Researcher: A tryptophan set among lysines and arginines marks this site on the target, bacterial holo-[acyl-carrier-protein] synthase.

The target sequence is: MIHGIGIDTVEISKFKRAMDRWGDKLNARLFTPAELAYCLGQRSPERHLSARFAAKVSFFKALGRNVGYLEVEVAKDASGAPALLSKAIEKGMSVSVSISHDGDLSIAQTVIERAN

The starting minibinder is: MKTYEDLRRELRRKYREAKRRGNYARRDAIQRALWVLPALRPIVPDDNVEDIIEILRFLFGDEALDEVLEEI

A model of the two together, with the target as the first chain:
Amino acid sequence: MIHGIGIDTVEISKFKRAMDRWGDKLNARLFTPAELAYCLGQRSPERHLSARFAAKVSFFKALGRNVGYLEVEVAKDASGAPALLSKAIEKGMSVSVSISHDGDLSIAQTVIERAN
Amino acid sequence: MKTYEDLRRELRRKYREAKRRGNYARRDAIQRALWVLPALRPIVPDDNVEDIIEILRFLFGDEALDEVLEEI
């Protein structure tokens, strides 16, 4: 049964201006060290970071509460698809996340299912 | 509006009002801002509300949030 659904969009160019202006301080508050290590090594870090930011917000919307940006990590599963890691994901929850880009937008959707 | 706490209090007040009126776009915009504020607090001085507002505009910039922030 679907417990919650969340969707969020982030304008990549505006997100990049925030990163350019506030730098490492802002990044360290929004992303785990693992996320930063991966994303900052990519050819367009802002595309990857903005997507992860959208994914976290979509997760908070689906969950119905903010658990902390550092308490959730966007990673890749064995197939290379995005996956959410968080201690806030309780036993009996199944969390699915999907990320897409369209022009200057990063788009993320999270669906939370509960067994009962 | 002088401090981080003043901004947070005002945003919570506007959130409750938007929720009561069923203004979902505005409610959601305020919620996104409220959800990131704790992360911003350590990197901006408490009395530099203008920098906090600027970060919010860049992270979430949409029409609904811009309207809310202009009221503040």

How do they meet?

Modeller: All structures and outcomes here are computed predictions, so real binding may differ. That tryptophan, Trp22, meets the binder's third helix. The binder's second helix lies against the target's Phe53, Phe60 and Tyr69, and the loop between those helices rests on the target's Lys25, Leu26 and Arg29.

Researcher: The first step gives the binder leucine in place of Val44 and tryptophan in place of Phe58. What happens?

Modeller: Val44, in the loop, grazes the target's Trp22, while Phe58, on the third helix, lies against its Arg17 and Ala18. Predicted affinity is lower, so neither change stays. Both new side chains reach Trp22, but backbone hydrogen bonds to the target's Arg29 and Lys14 disappear. The added bulk may shift the binder.

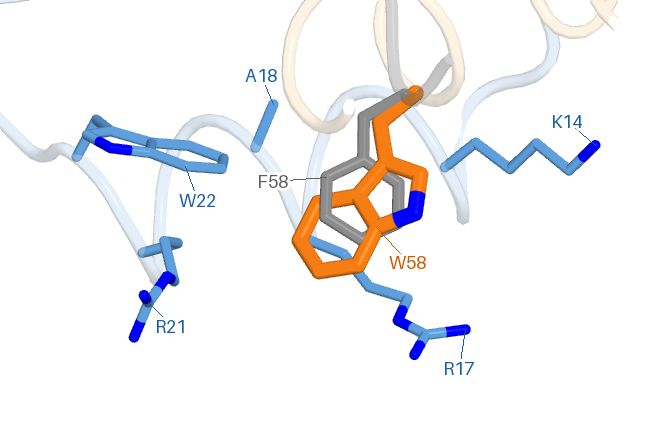
Tryptophan (orange) in place of the binder's Phe58 (gray), with the target's Lys14, Arg17, Ala18, Arg21 and Trp22 in blue. Only one of the repeated predictions is pictured each time, with dashes for its possible hydrogen bonds; the discussion ignores those that don't recur across predictions.

Researcher: What about isoleucine in place of Val36 and leucine in place of Phe58?

Modeller: Val36, on the second helix, touches the target's Phe53 and Tyr69, and Phe58 sits as before. The predicted effect is positive, making this the best design so far. Ile36 adds the target's Leu30 and Leu58 its Lys14, although a salt bridge to its Arg21 and the hydrogen bond to Lys14 go. Better hydrophobic fit at either position could be responsible.

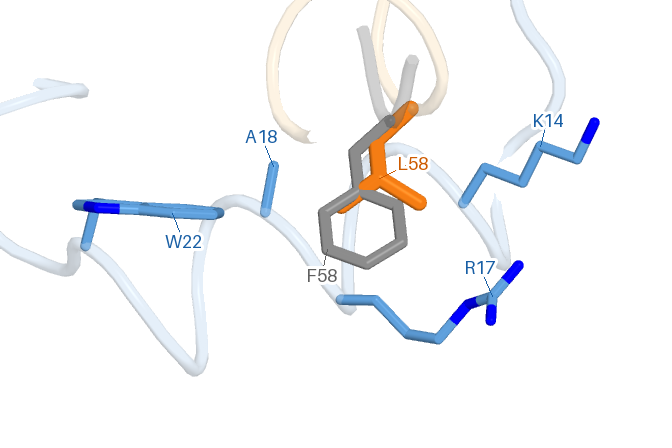
Leucine in place of Phe58, with the target's Lys14, Arg17 and Ala18.

Researcher: And serine in place of Trp35, with tryptophan in place of Ile55?

Modeller: Trp35, on the second helix, spreads over the target's Phe60, Lys61, Arg65 and Asn66. Ile55, on the third, meets its Trp22. Predicted affinity is much lower. Ser35 hydrogen-bonds to the target's Tyr69 but keeps only Asn66 of the old partners, while Trp55 adds its Ala18 and Leu26. Losing the broad ring may be costly, as may crowding at 55.

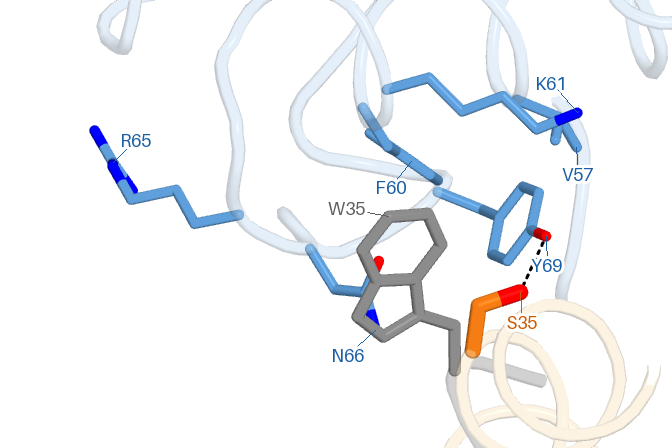
Serine in place of Trp35, with the target's Phe60, Asn66 and Tyr69.

Researcher: Next is glutamate in place of Arg32 and phenylalanine in place of Leu58.

Modeller: Arg32, on the second helix, forms a salt bridge with the target's Asp8 but lies near its positive Lys61. Leu58 touches its Lys14, Arg17 and Ala18. This pair is inferior by the score. Glu32 pairs with Lys61 but faces Asp8, apparently trading one repulsion for another, and Phe58 gives up Lys14.

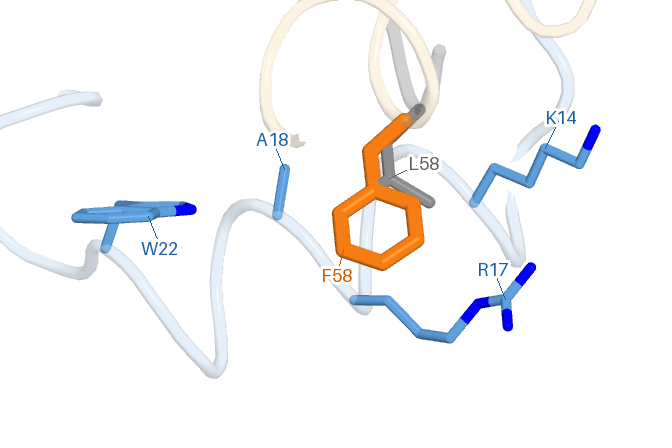
Phenylalanine in place of Leu58, with the target's Lys14, Arg17 and Ala18.

Researcher: How does the loop take glycine in place of Pro42 and proline in place of Val44?

Modeller: Pro42 rests on the target's Arg29, and Val44 skims its Trp22. Predicted affinity is higher, and both changes carry forward. The backbones of the binder's Gly42 and Arg41 now hydrogen-bond to the target's Lys25 and Arg29 respectively, while Pro44 remains peripheral. Moving the rigid proline may let the loop settle into a more suitable shape.

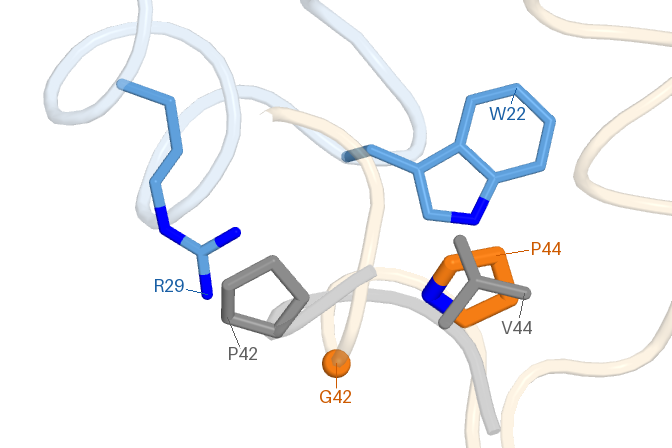
Glycine in place of Pro42 and proline in place of Val44, with the target's Trp22 and Arg29.

Researcher: What of alanine in place of Tyr24 and valine in place of Leu59?

Modeller: Tyr24, on the second helix, has no lasting contact with the target. Leu59, on the third, meets the target's Phe15 and Phe53. The predicted effect is negative. Val59 keeps only Phe53 here, which may matter, though removing the tyrosine could also affect the binder's own fold.

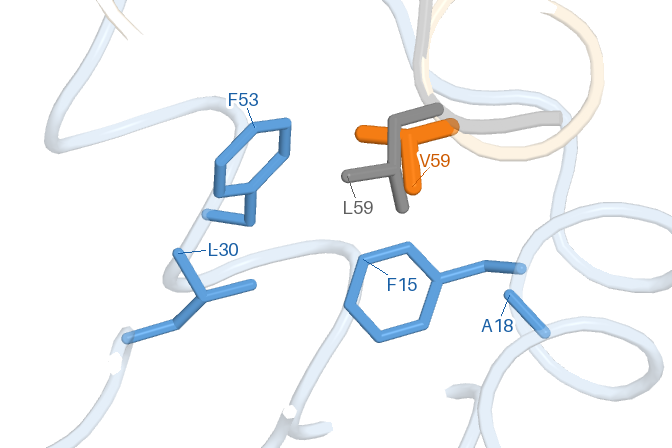
Valine in place of Leu59, with the target's Phe15 and Phe53.

Researcher: Now take phenylalanine in place of both Trp35 and Leu59, and tyrosine in place of both Ala39 and Glu54.

Modeller: Trp35 and Leu59 sit as described. Ala39, on the second helix, bonds through its backbone to the target's Arg29, and Glu54, on the third, pairs with its Arg21 and touches Trp22. The combination is inferior by the score. Phe59 and Tyr39 reach more of the target, but Phe35 loses its Lys61 and Arg65, and Tyr54 cannot form the salt bridge. Those losses may outweigh the extra packing.

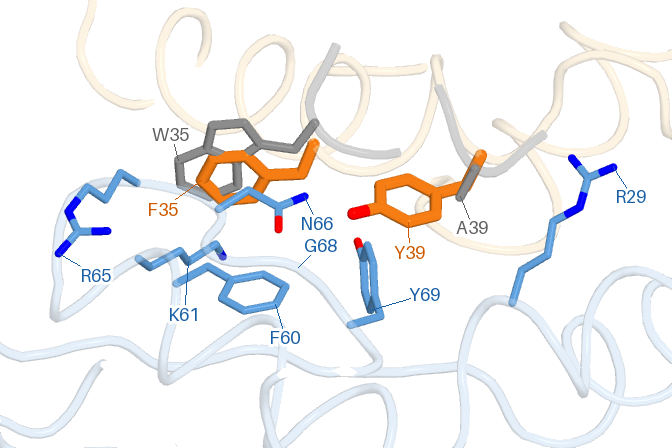
Phenylalanine in place of Trp35 and tyrosine in place of Ala39, with the target's Arg29, Phe60 and Tyr69.

Researcher: And tryptophan in place of Ile43, with valine in place of Ile55?

Modeller: Ile43, in the loop, nestles among the target's Trp22, Lys25, Leu26 and Arg29, and Ile55 also touches Trp22. The predicted effect is strongly negative. Both replacements keep the same partners, so the contacts explain little. Tryptophan may simply be too large for that space.

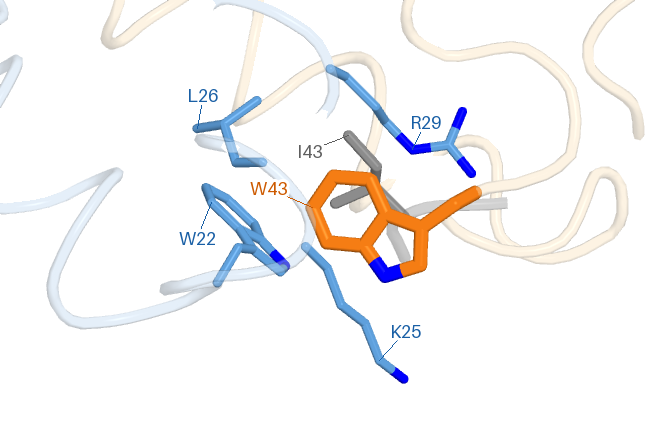
Tryptophan in place of Ile43, with the target's Trp22, Lys25, Leu26 and Arg29.

Researcher: What follows from serine in place of Gly42 and leucine in place of Asp51?

Modeller: Gly42 bonds to the target's Lys25, while Asp51, on the third helix, pairs with its Arg21 and touches Trp22. Predicted affinity is about the same, and neither change is kept. Ser42 preserves the backbone bond, and Leu51 stays on Trp22 without the salt bridge, suggesting that this charge pair is dispensable.

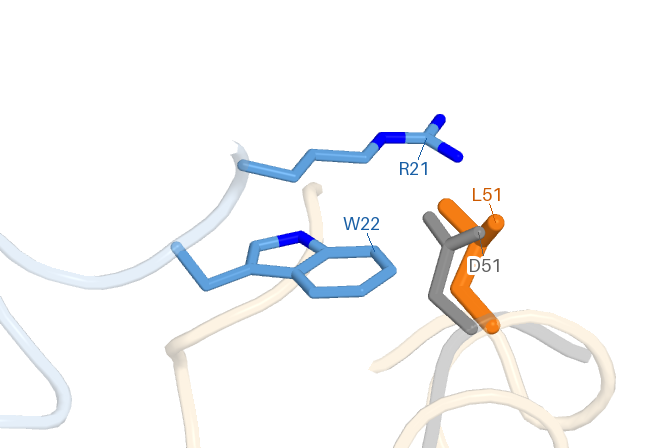
Leucine in place of Asp51, with the target's Arg21 and Trp22.

Researcher: How about isoleucine in place of both Leu40 and Arg41?

Modeller: Leu40, ending the second helix, brushes the target's Leu26 and Arg29, and Arg41, in the loop, hydrogen-bonds to Arg29. The predicted effect is neutral, so the best design so far stands. Those contacts persist, as one might expect when the hydrogen bond comes from the backbone.

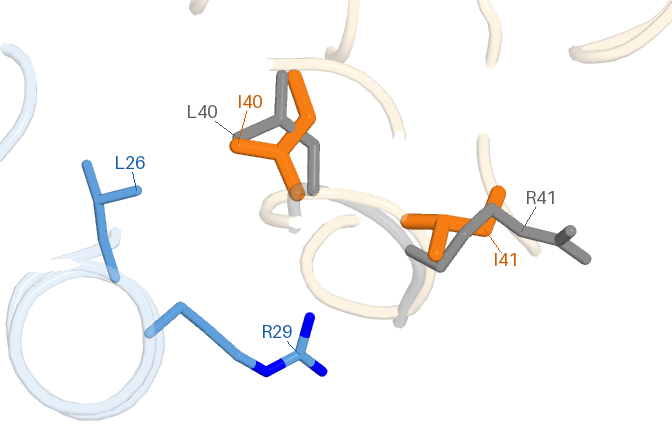
Isoleucine in place of Leu40 and Arg41, with the target's Leu26 and Arg29.

Researcher: Consider methionine in place of Trp35 and valine in place of Pro44.

Modeller: Trp35 covers its patch and bonds through its backbone to the target's Asn66, while Pro44 hardly reaches its Trp22. Predicted affinity is lower. Val44 settles against Trp22 and Met35 gains the target's Tyr69, but the Asn66 bond and position 35's packing against Lys61 and Arg65 go, as does the salt bridge to the target's Asp8. A flexible chain may substitute poorly for a flat ring.

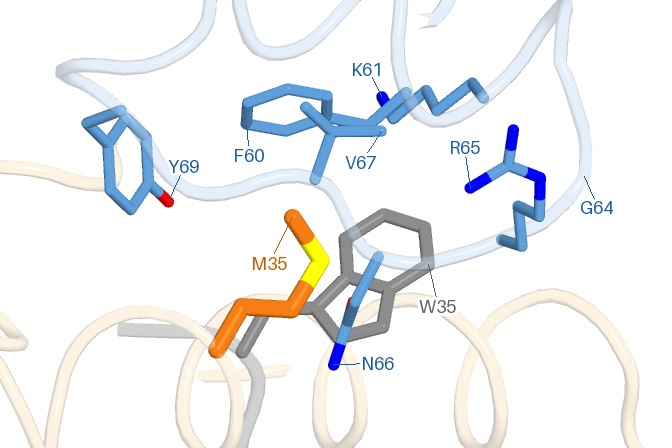
Methionine in place of Trp35, with the target's Phe60, Asn66 and Tyr69.

Researcher: And leucine in place of Trp35, with glutamine in place of Leu58?

Modeller: Trp35 lies as before, and Leu58 against the target's Lys14, Arg17 and Ala18. By the score, this is inferior. Leu35 leaves the target's Phe60, Lys61 and Arg65, touching its Asn66, Val67 and Tyr69. Gln58 loses Arg17, and the Asp8 salt bridge goes again. Reduced hydrophobic cover at either position is a plausible cause.

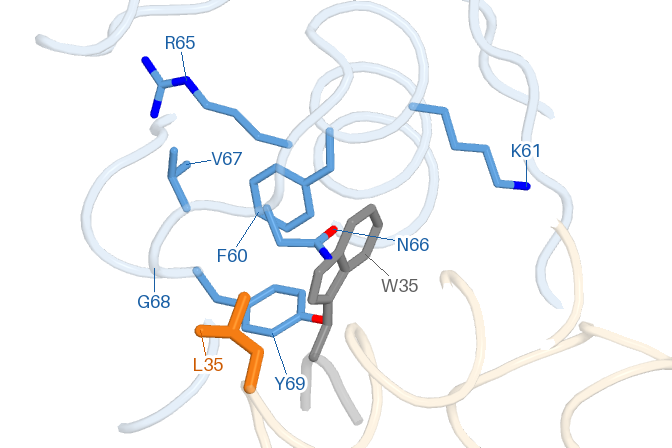
Leucine in place of Trp35, with the target's Phe60, Asn66, Val67 and Tyr69.

Researcher: Another step has glutamate in place of Arg12, valine in place of both Ile43 and Leu59, and alanine in place of Gly61.

Modeller: Arg12, on the first helix, and Gly61, just past the third, have no stable target contact. Ile43 sits between the target's Trp22 and Arg29, and Leu59 on its Phe15 and Phe53. This design is superior by the score, and all four changes carry forward. Both valines keep the old partners, and Ala61 reaches the target's Glu11. Unlike in its earlier appearance, Val59 retains Phe15, so its fit may depend on context. No single change can take the credit.

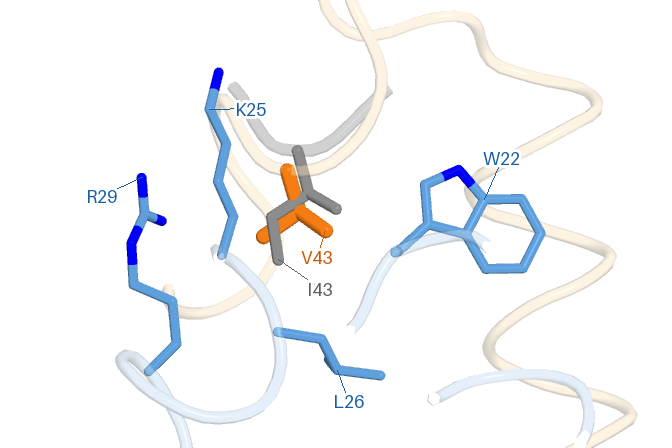
Valine in place of Ile43, with the target's Trp22, Lys25, Leu26 and Arg29.

Researcher: What about tryptophan in place of Ile36 and isoleucine in place of Pro44?

Modeller: Ile36 contacts the target's Leu30, Phe53 and Tyr69, and Pro44 grazes its Trp22. Predicted affinity is far lower. Ile44 now leans on Trp22, Trp36 exchanges Tyr69 for the target's Leu26, and the binder's Ala39 loses its hydrogen bond. The large ring may wedge the second helix out of position.

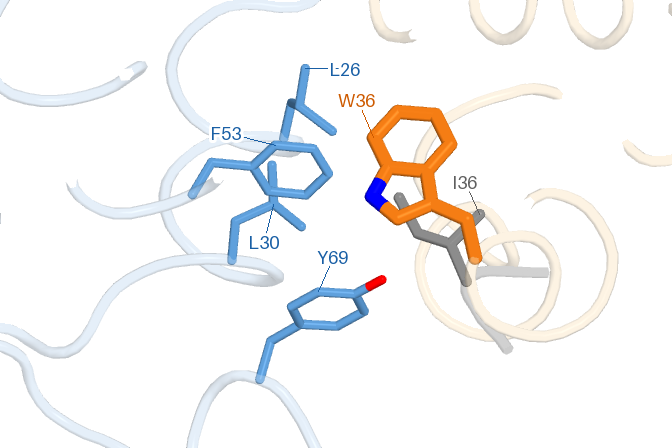
Tryptophan in place of Ile36, with the target's Leu26, Leu30, Phe53 and Tyr69.

Researcher: And valine in place of Ile36, glycine in place of Ala39, and glutamate in place of both Arg41 and Arg57?

Modeller: Ile36 sits as just described, and Ala39 and Arg41 bond to the target's Arg29. Arg57, on the third helix, skims its Lys14. The result is far inferior by the score. Val36 gains a backbone bond to the target's Tyr69 but packs only against Phe53. Gly39 loses its bond, while Glu41 keeps one. Thinner packing and a helix loosened by glycine could both contribute.

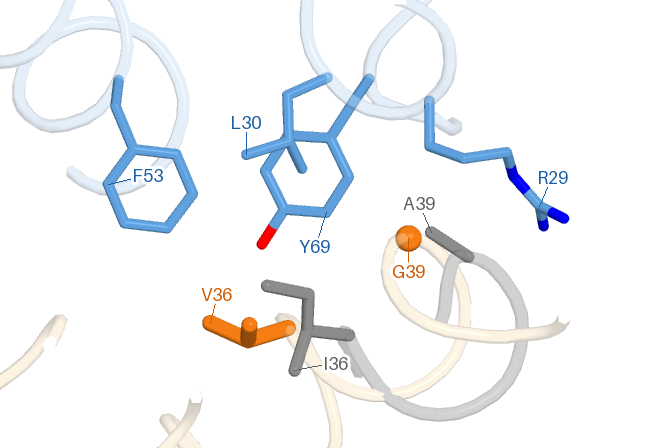
Valine in place of Ile36 and glycine in place of Ala39, with the target's Arg29, Leu30, Phe53 and Tyr69.

Researcher: What comes of tyrosine in place of Trp35 and glutamate in place of Gly42?

Modeller: Trp35 covers the target's Phe60, Lys61 and Gly64 through Asn66, and Gly42 bonds to its Lys25. Predicted affinity is essentially unchanged, and the changes are set aside. Glu42 keeps the backbone bond. Tyr35 lies along the target's Asn66, Val67 and Gly68, where a hydrogen bond to the Gly68 backbone may offset the lost packing.

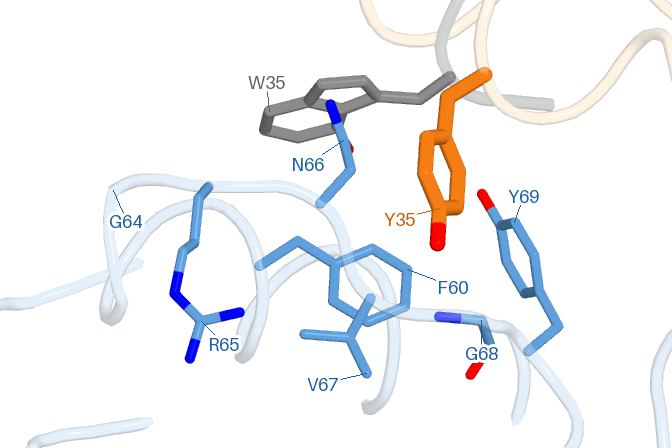
Tyrosine in place of Trp35, with the target's Asn66, Val67 and Gly68.

Researcher: Which design is best overall?

Modeller: The one carrying Glu12, Ile36, Gly42, Val43, Pro44, Leu58, Val59 and Ala61. Its predicted affinity is far higher than the starting design's, and its interface is modelled with confidence.

Its sequence is: MKTYEDLRRELERKYREAKRRGNYARRDAIQRALWILPALRGVPPDDNVEDIIEILRLVFADEALDEVLEEI

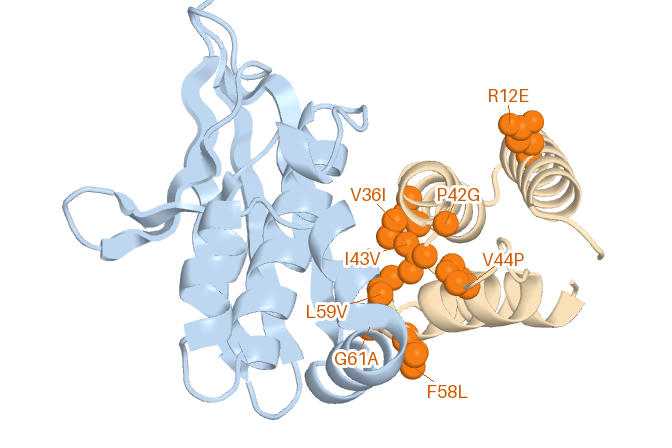
The final complex, with the target pale blue, the binder pale orange and side chains that differ from the start as orange spheres.

Researcher: So what does this target want from a binder?

Modeller: The changes come in groups, so individual preferences are inferences. The predictions favor a broad aromatic at binder position 35, with tryptophan covering the target's Phe60 and nearby loop, and tyrosine a possible alternative. They favor modest aliphatic side chains elsewhere: isoleucine at 36 against the target's Leu30, Phe53 and Tyr69, valine at 43 and isoleucine at 55 around its Trp22, leucine at 58 over its Ala18, and a residue at 59 that reaches both its Phe15 and Phe53.

The binder's backbone from 39 to 42 should offer hydrogen bonds to the target's Lys25 and Arg29, with some freedom in the side chains at 41 and 42. Designs fare worst in the predictions when they put tryptophan at 36, 43 or 55, serine at 35 or glycine at 39, so those are the choices to avoid.